Interviewer: The target is a reverse transcriptase zinc-binding domain-containing protein from Brassiceae.

Target sequence: MCVLCKGAAETRNHLFYECSFTGQIWEHLTKGILGNSYTNVWSEIVTLISKCSREKNSLFCIRYALQASIHTIWRERNKIRHGEKPLPLSKLKKLIDKGVRNKLSLMRSKGLKGRETILQFWFETRLQIAIERME

Starting nanobody, numbered sequentially along the chain: QVQLQESGGGLVQAGGSLRLSCAASRSLSNLLFMNWYRQPPGMQRELVATIFDDGGTYYADSVKGRFTISRDRARNTVYLQMNSLKPEDTGVYYCNAIEFDEGEIDLDVYWGQGTQVTVSS

Predicted structure:
């Protein structure tokens, strides 16, 4: 039984990202970037990040969001299995978002060529999600 | 930089078995996961199986119950055990590894060059 959504068996397909709980995290992180290409199906996600067909800042943000969310979801799942109270979904979204923003800020502070606007790009994709939800 | 080398492909009769190997040129200490893909004749590559760093696995529905992905960390090698092979399993099989790079701009994505599997009826 998945301890995050409590509504399905825990499998890798479920956890990443068909689960109603983790799927909301993944959507929050990536729908603003992917738009109509958004997917929560593992095979499609892995294929997407393995190709070099997207703009490099977009691709980096998707890849980094993937690894950050995998680690955060595993840590939260393990904590709940060891008796800790679940964090609210909104807090997990904020924690992962902060982790991404910290990484992108570091990249910008290092002056990496081609990455000068990567933090602004991330911010803009957050605004796109907010605009869509106002409807 | 990592080199991935697939081996173990060949010609086999339907119902038979093969074991594919993917050897990495170094330890993958920052591994997120490794994959096997296949490319059937005239088609696009498709994901067959994933193994995560913690040992968890994913399988495409078309191979579930017949194929097993496994990892030998000491040998830096991932295996694909393919049982009950069917002609539709024919294709070039590619190994793929995704490693995060704590000091670099992006994830490191590695592909092998592929190994041919032909399943005759």
């Amino acid at each position: 039984m998945c301890v995050l959504c409590k509504g399905a068996a825990e499998t890798r397909n479920h956890l990443f990202y068909e689960c109603s709980f983790t799927g909301q995290i993944w959507e929050h992180l990536t729908k603003g970037i992917l738009g109509n290409s958004y997917t929560n199906v593992w095979s499609e996600i892995v294929t997407l990040i393995s190709k070099c067909s997207r703009e490099k800042n977009s691709l980096f943000c998707i890849r980094y969001a993937l690894q950050a969310s995998i680690h955060t979801i595993w840590r939260e799942r393990n904590k709940i299995r060891h008796g800790e109270k679940p964090l609210p979904l909104s807090k997990l979204k904020k924690l992962i978002d902060k982790g991404v923003r910290n990484k992108l800020s570091l990249m910008r502070s290092k002056g990496l060529k081609g990455r000068e606007t990567i933090l602004q790009f991330w911010f803009e994709t957050r605004l796109q999600i907010a605009i869509e939800r106002m409807e | 930089q990592v080199q991935l080398q697939e081996s173990g492909g060949g010609l086999v009769q339907a119902g038979g078995s093969l074991r594919l190997s993917c050897a990495a040129s170094r330890s993958l200490s920052n591994l997120l996961f490794m994959n096997w893909y296949r490319q059937p004749p005239g088609m696009q590559r498709e994901l067959v199986a994933t193994i995560f760093d913690d040992g968890g696995t994913y399988y495409a529905d078309s191979v579930k119950g017949r194929f097993t992905i496994s990892r030998d960390r000491a040998r830096n090698t991932v295996y694909l055990q393919m049982n009950s092979l069917k002609p539709e399993d024919t294709g070039v099989y590619y190994c793929n590894a995704i490693e995060f790079d704590e000091g670099e701009i992006d994830l490191d994505v590695y592909w092998g060059q592929g190994t041919q599997v032909t399943v005759s009826s």

All structures here, and all gains or losses in binding, are computed rather than measured.

What comes of the nanobody mutations F52T/E102Q/L107D? F52 in CDR2 rests against target R12, F16 and W42. In CDR3, E102 grazes target K103 and L107 meets target R63.

Designer: The design ranks lower, with no reliable binding pose. Removing two large hydrophobic side chains may be costly, but the three effects can't be separated.

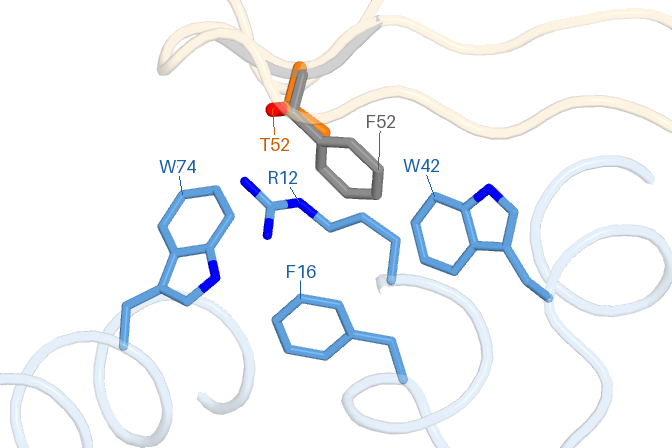
F52T overlaid near R12, F16 and W42, with the old side chain gray, the new one orange and target residues blue. Each close-up shows one of several predicted models, with close polar atoms joined by dashes; some don't hold up in repeat predictions, and the text doesn't count them.

Interviewer: And L32F/F52I? L32, in CDR1, lies against target Q67.

Designer: It comes out behind in the prediction, its placement uncertain. Isoleucine is hydrophobic but may not replace a flat ring among the target's aromatics; L32F could also contribute.

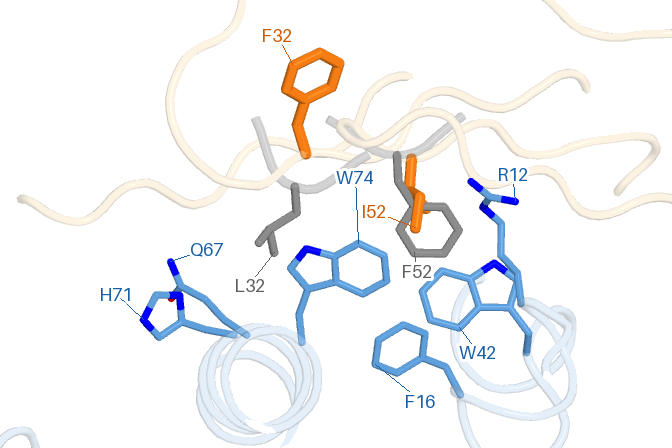
L32F/F52I with target F16, W42 and Q67.

Interviewer: D54 in CDR2 forms a salt bridge with target R12 and touches W74, while E104 in CDR3 skims target K103. What about D54E/E104P?

Designer: That ranks lower and yields no dependable pose. Glutamate keeps the charge but reaches farther, and proline restricts the backbone; either might disturb the fit.

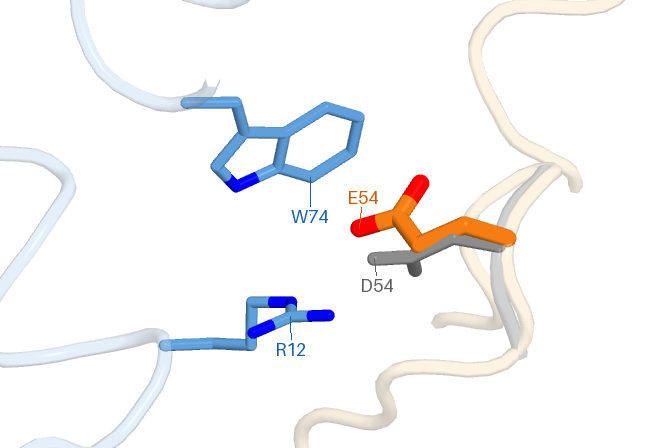
D54E overlaid near target R12 and W74.

Interviewer: How does L32I/F33A do? F33, in CDR1, contacts target W42, V46, I49 and L66.

Designer: The pair is predicted to be damaging, with no clear docking position. Alanine probably leaves that hydrophobic patch uncovered, though L32I isn't tested separately.

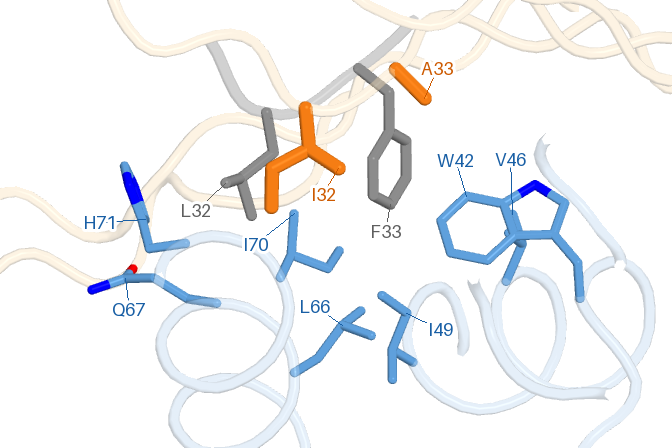
L32I/F33A with target W42, V46, I49, L66 and Q67.

Interviewer: What does L107E do alone, where the leucine leans on target R63?

Designer: It ranks lower, and the complex is uncertain. An acid beside arginine sounds attractive, but arginine also has a hydrocarbon stem, which leucine may suit better.

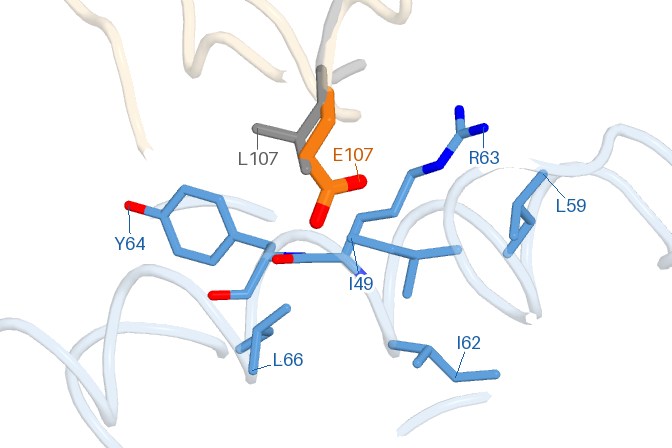
L107E overlaid near target I49, R63 and L66.

Interviewer: Take N35M/G56E/V109Q. N35 in CDR1 brushes target V46, G56 in CDR2 brushes target R12, and V109 in CDR3 sits against target S50.

Designer: The design comes out behind in the prediction. Without a trustworthy pose, the contacts don't explain why.

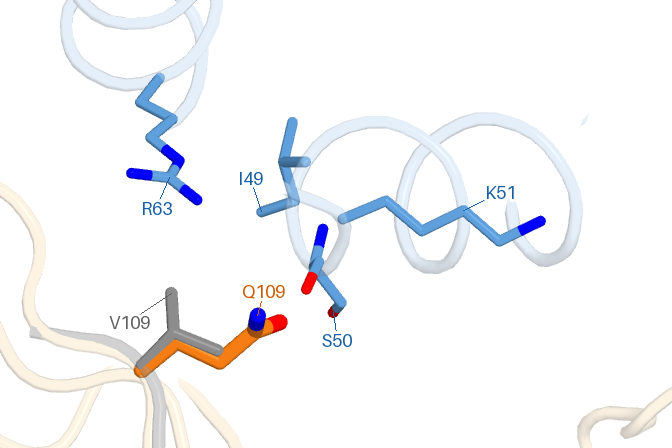
V109Q overlaid near target I49, S50 and R63.

Interviewer: What about I105Y? This CDR3 isoleucine touches target L112 and R115.

Designer: It ranks higher and becomes the parent sequence. The tyrosine lies against target K103 instead, and its ring may offer a broad surface for the lysine's long side chain.

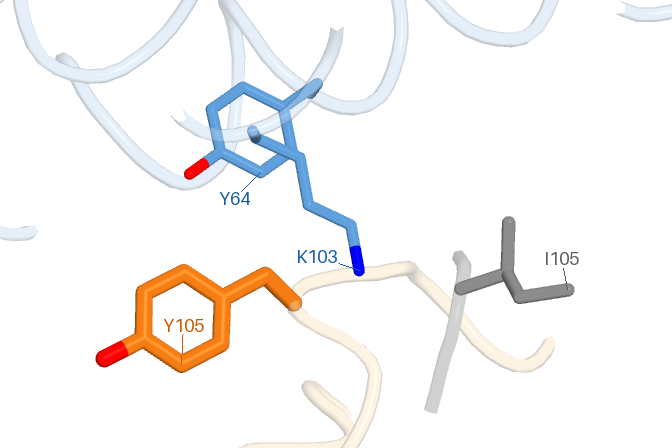
I105Y overlaid near target Y64 and K103.

Interviewer: Suppose D54G/Y105I changes both the aspartate paired with target R12 and the tyrosine against target K103.

Designer: That falls far behind in the prediction, with no credible pose. It undoes the previous gain, and glycine removes a salt bridge while probably loosening CDR2.

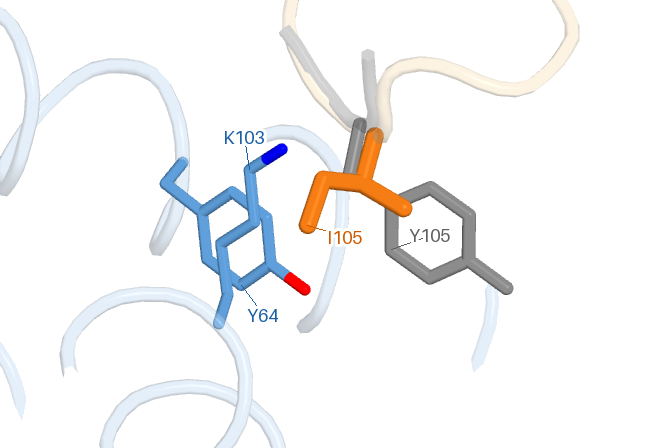
Y105I overlaid near target Y64 and K103.

Interviewer: And F52L alone, at the ring that meets target R12, F16 and W42?

Designer: It is predicted to be severely damaging, and no pose is convincing. This single mutation suggests that hydrophobicity isn't enough: the site seems to need phenylalanine's size and flat face.

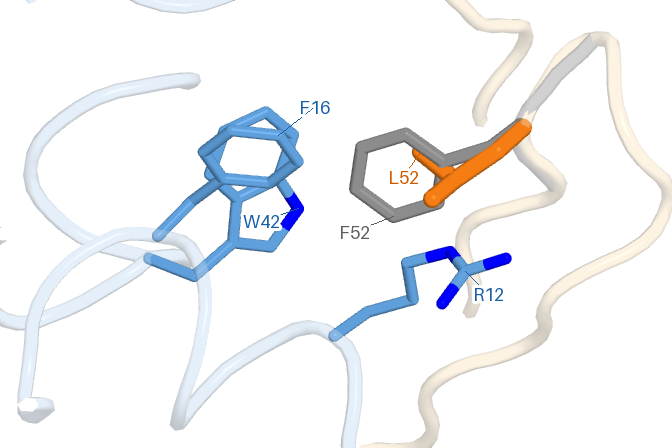
F52L overlaid near target R12, F16 and W42.

Interviewer: How about T50L/F52V/Y105D? Besides the contacts of F52 and Y105, this involves CDR2's T50, which touches and hydrogen-bonds to target W42.

Designer: It ranks far lower, without a settled pose. Two aromatic rings and a hydrogen-bonding hydroxyl at position 50 disappear together, so the blame can't be assigned.

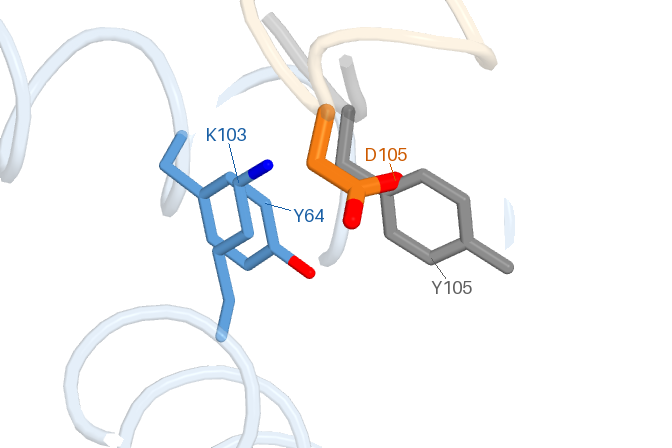
Y105D overlaid near target Y64 and K103.

Interviewer: G56 has only a glancing contact with target R12. What does G56V do?

Designer: The prediction puts it far behind, with no reliable placement. So faint a contact doesn't explain that. Perhaps the loop needs a backbone shape that glycine adopts more easily than valine or glutamate.

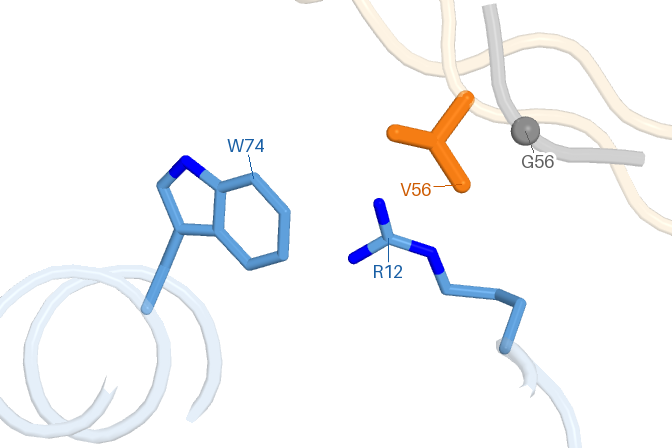
G56V with target R12 and W74.

Interviewer: Consider D54P/I98F/G103E. D54 meets target R12 and W74. In CDR3, I98 touches target I49, and G103 has no lasting contact.

Designer: This comes out far ahead in the prediction and becomes the parent sequence. The pose shifts. P54 nestles against target I70, H71 and W74, with a backbone hydrogen bond to W74. F98 spans target V46, I49 and S50, while E103 still has no stable partner.

Nanobody F52 gains target I70 and Y59 gains target R12, while F33 loses target L66 and framework Y37 loses its hydrogen bonds to target T47. Broader nonpolar packing plausibly outweighs the lost polar contacts, but no single mutation can take the credit.

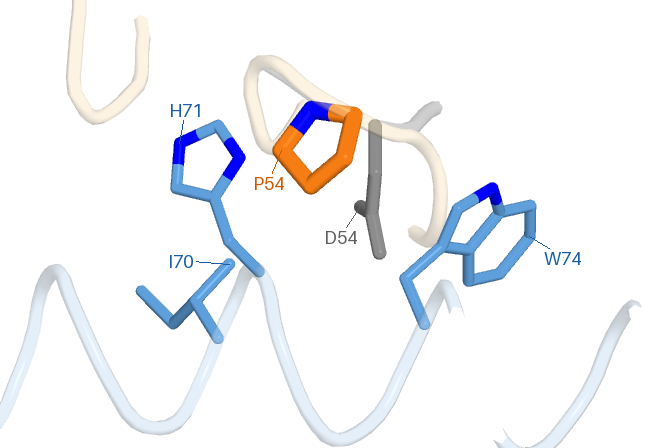
D54P overlaid near target I70, H71 and W74.

Interviewer: What about F33Y/F100R/Y105Q? F33 covers target W42, V46 and I49, and CDR3's F100 meets target F60, R63, Y64 and Q67. Y105 now touches target F60, K103, M107, K110 and L112, hydrogen-bonding to K110 and, through backbone, R115.

Designer: It ranks much lower, with no dependable pose. All three positions become more polar against largely hydrophobic surfaces, and R100 may repel target R63.

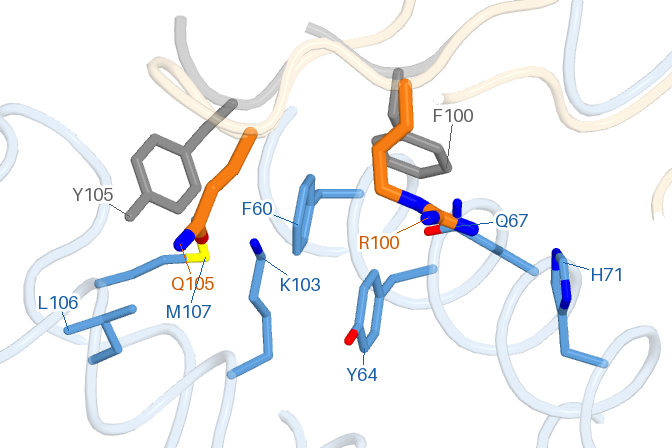
F100R/Y105Q overlaid near target F60, Y64, Q67, K103 and M107.

Interviewer: And Y58R? That CDR2 tyrosine rests on target N13 and W42.

Designer: It comes out behind in the prediction. Yet arginine keeps both contacts, adding hydrogen bonds to the backbone of target N13 and F16 and a salt bridge with target E18. The contacts don't account for the drop; stripping water from a charged, flexible side chain may cost more than those bonds return.

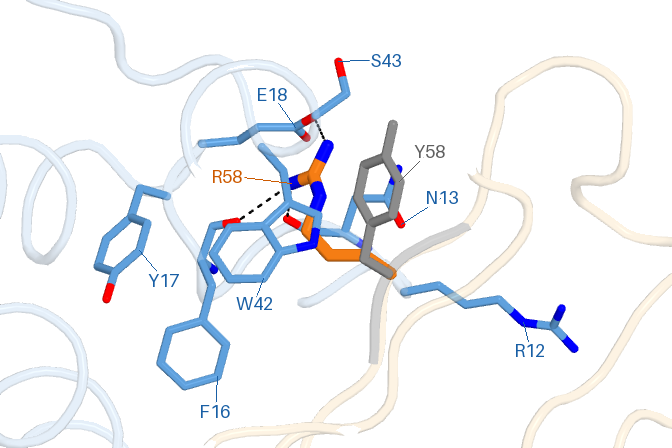
Y58R with target N13, F16, E18 and W42.

Interviewer: F33 and T50 both contact target W42. How does F33D/T50N fare?

Designer: It is predicted to be highly damaging, leaving the pose unresolved. Aspartate probably suits the hydrophobic patch poorly, and asparagine may not reproduce threonine's hydrogen bond.

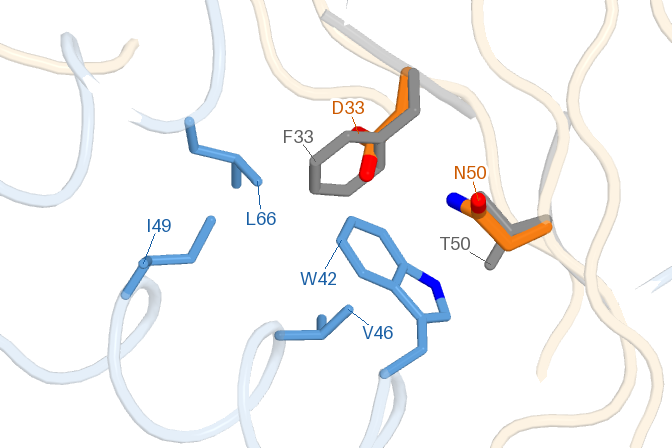
F33D/T50N overlaid near target W42, V46 and I49.

Interviewer: Take P54D/Y105F, changing the proline against target I70, H71 and W74 and the tyrosine bonded to target K110.

Designer: The design ranks far lower and has no credible placement. Aspartate may no longer fit the shifted pose. Position 105 also loses its hydroxyl, so proline's contribution isn't isolated.

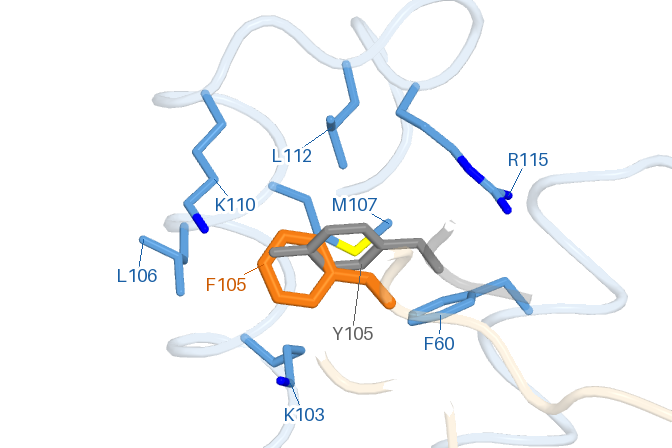
Y105F with target K103, M107, K110 and L112.

Interviewer: What about E104G/Y105I? E104 has no persistent contact, while Y105 reaches across target F60, K103, M107, K110 and L112.

Designer: It ranks higher and becomes the parent sequence. I105 sits against target M107 and L112, and nanobody E103 and G104 both form backbone hydrogen bonds with target K103. The tyrosine's hydrogen bonds go, as do salt bridges from E102 to target K103 and D106 to target R63. Glycine may let the loop settle closer. Y105I was also part of a design that ranked far lower, so its value appears to depend on the surrounding sequence.

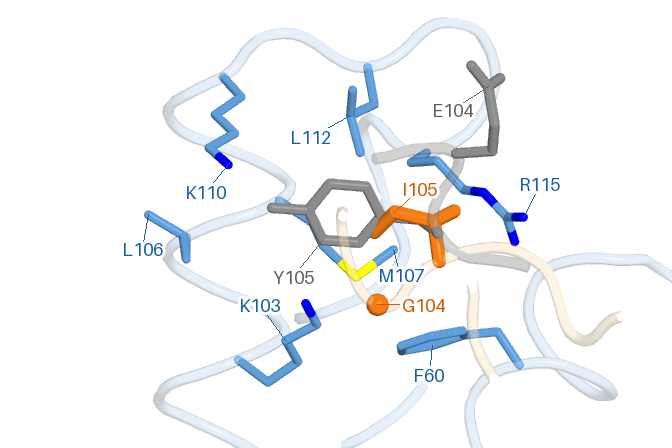
E104G/Y105I with target K103, M107 and L112.

Interviewer: Which design is best overall?

Designer: That one, carrying D54P/I98F/G103E/E104G, with position 105 back to isoleucine. It ranks far above the starting nanobody, and its interface is predicted with confidence.

Its sequence is: QVQLQESGGGLVQAGGSLRLSCAASRSLSNLLFMNWYRQPPGMQRELVATIFDPGGTYYADSVKGRFTISRDRARNTVYLQMNSLKPEDTGVYYCNAFEFDEEGIDLDVYWGQGTQVTVSS

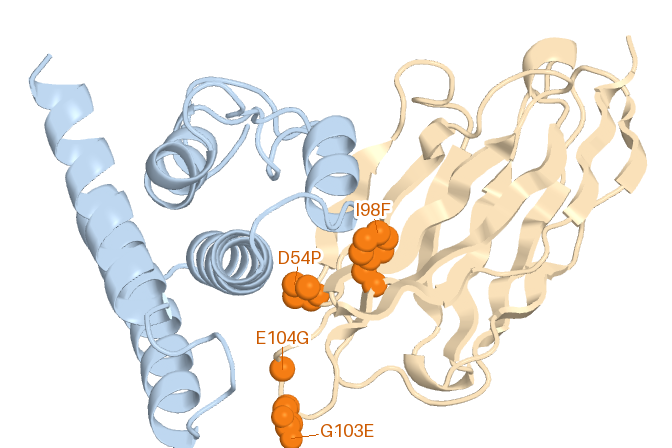
The whole final complex, with the target pale blue, the nanobody pale orange and side chains that differ from the start as orange spheres.

Interviewer: What does this target want from a binder?

Designer: The predictions favor hydrophobic, often aromatic coverage of its helices. Nanobody F33 and F98 cover target V46 and I49, while F33, F52 and Y58 gather around target W42, where T50 supplies a hydrogen bond. Compact P54 fits against target I70, H71 and W74. F100 and L107 offer nonpolar surfaces to target R63. At the CDR3 tip, the favored combination is glycine at 104, bonding through backbone to target K103, and isoleucine at 105 against target M107 and L112.

Single mutations argue against leucine at 52, valine at 56, arginine at 58 and glutamate at 107. Combined mutations suggest, less directly, avoiding small or polar replacements for F33 and F100. Above all, the predictions caution against trading good packing for a possible salt bridge.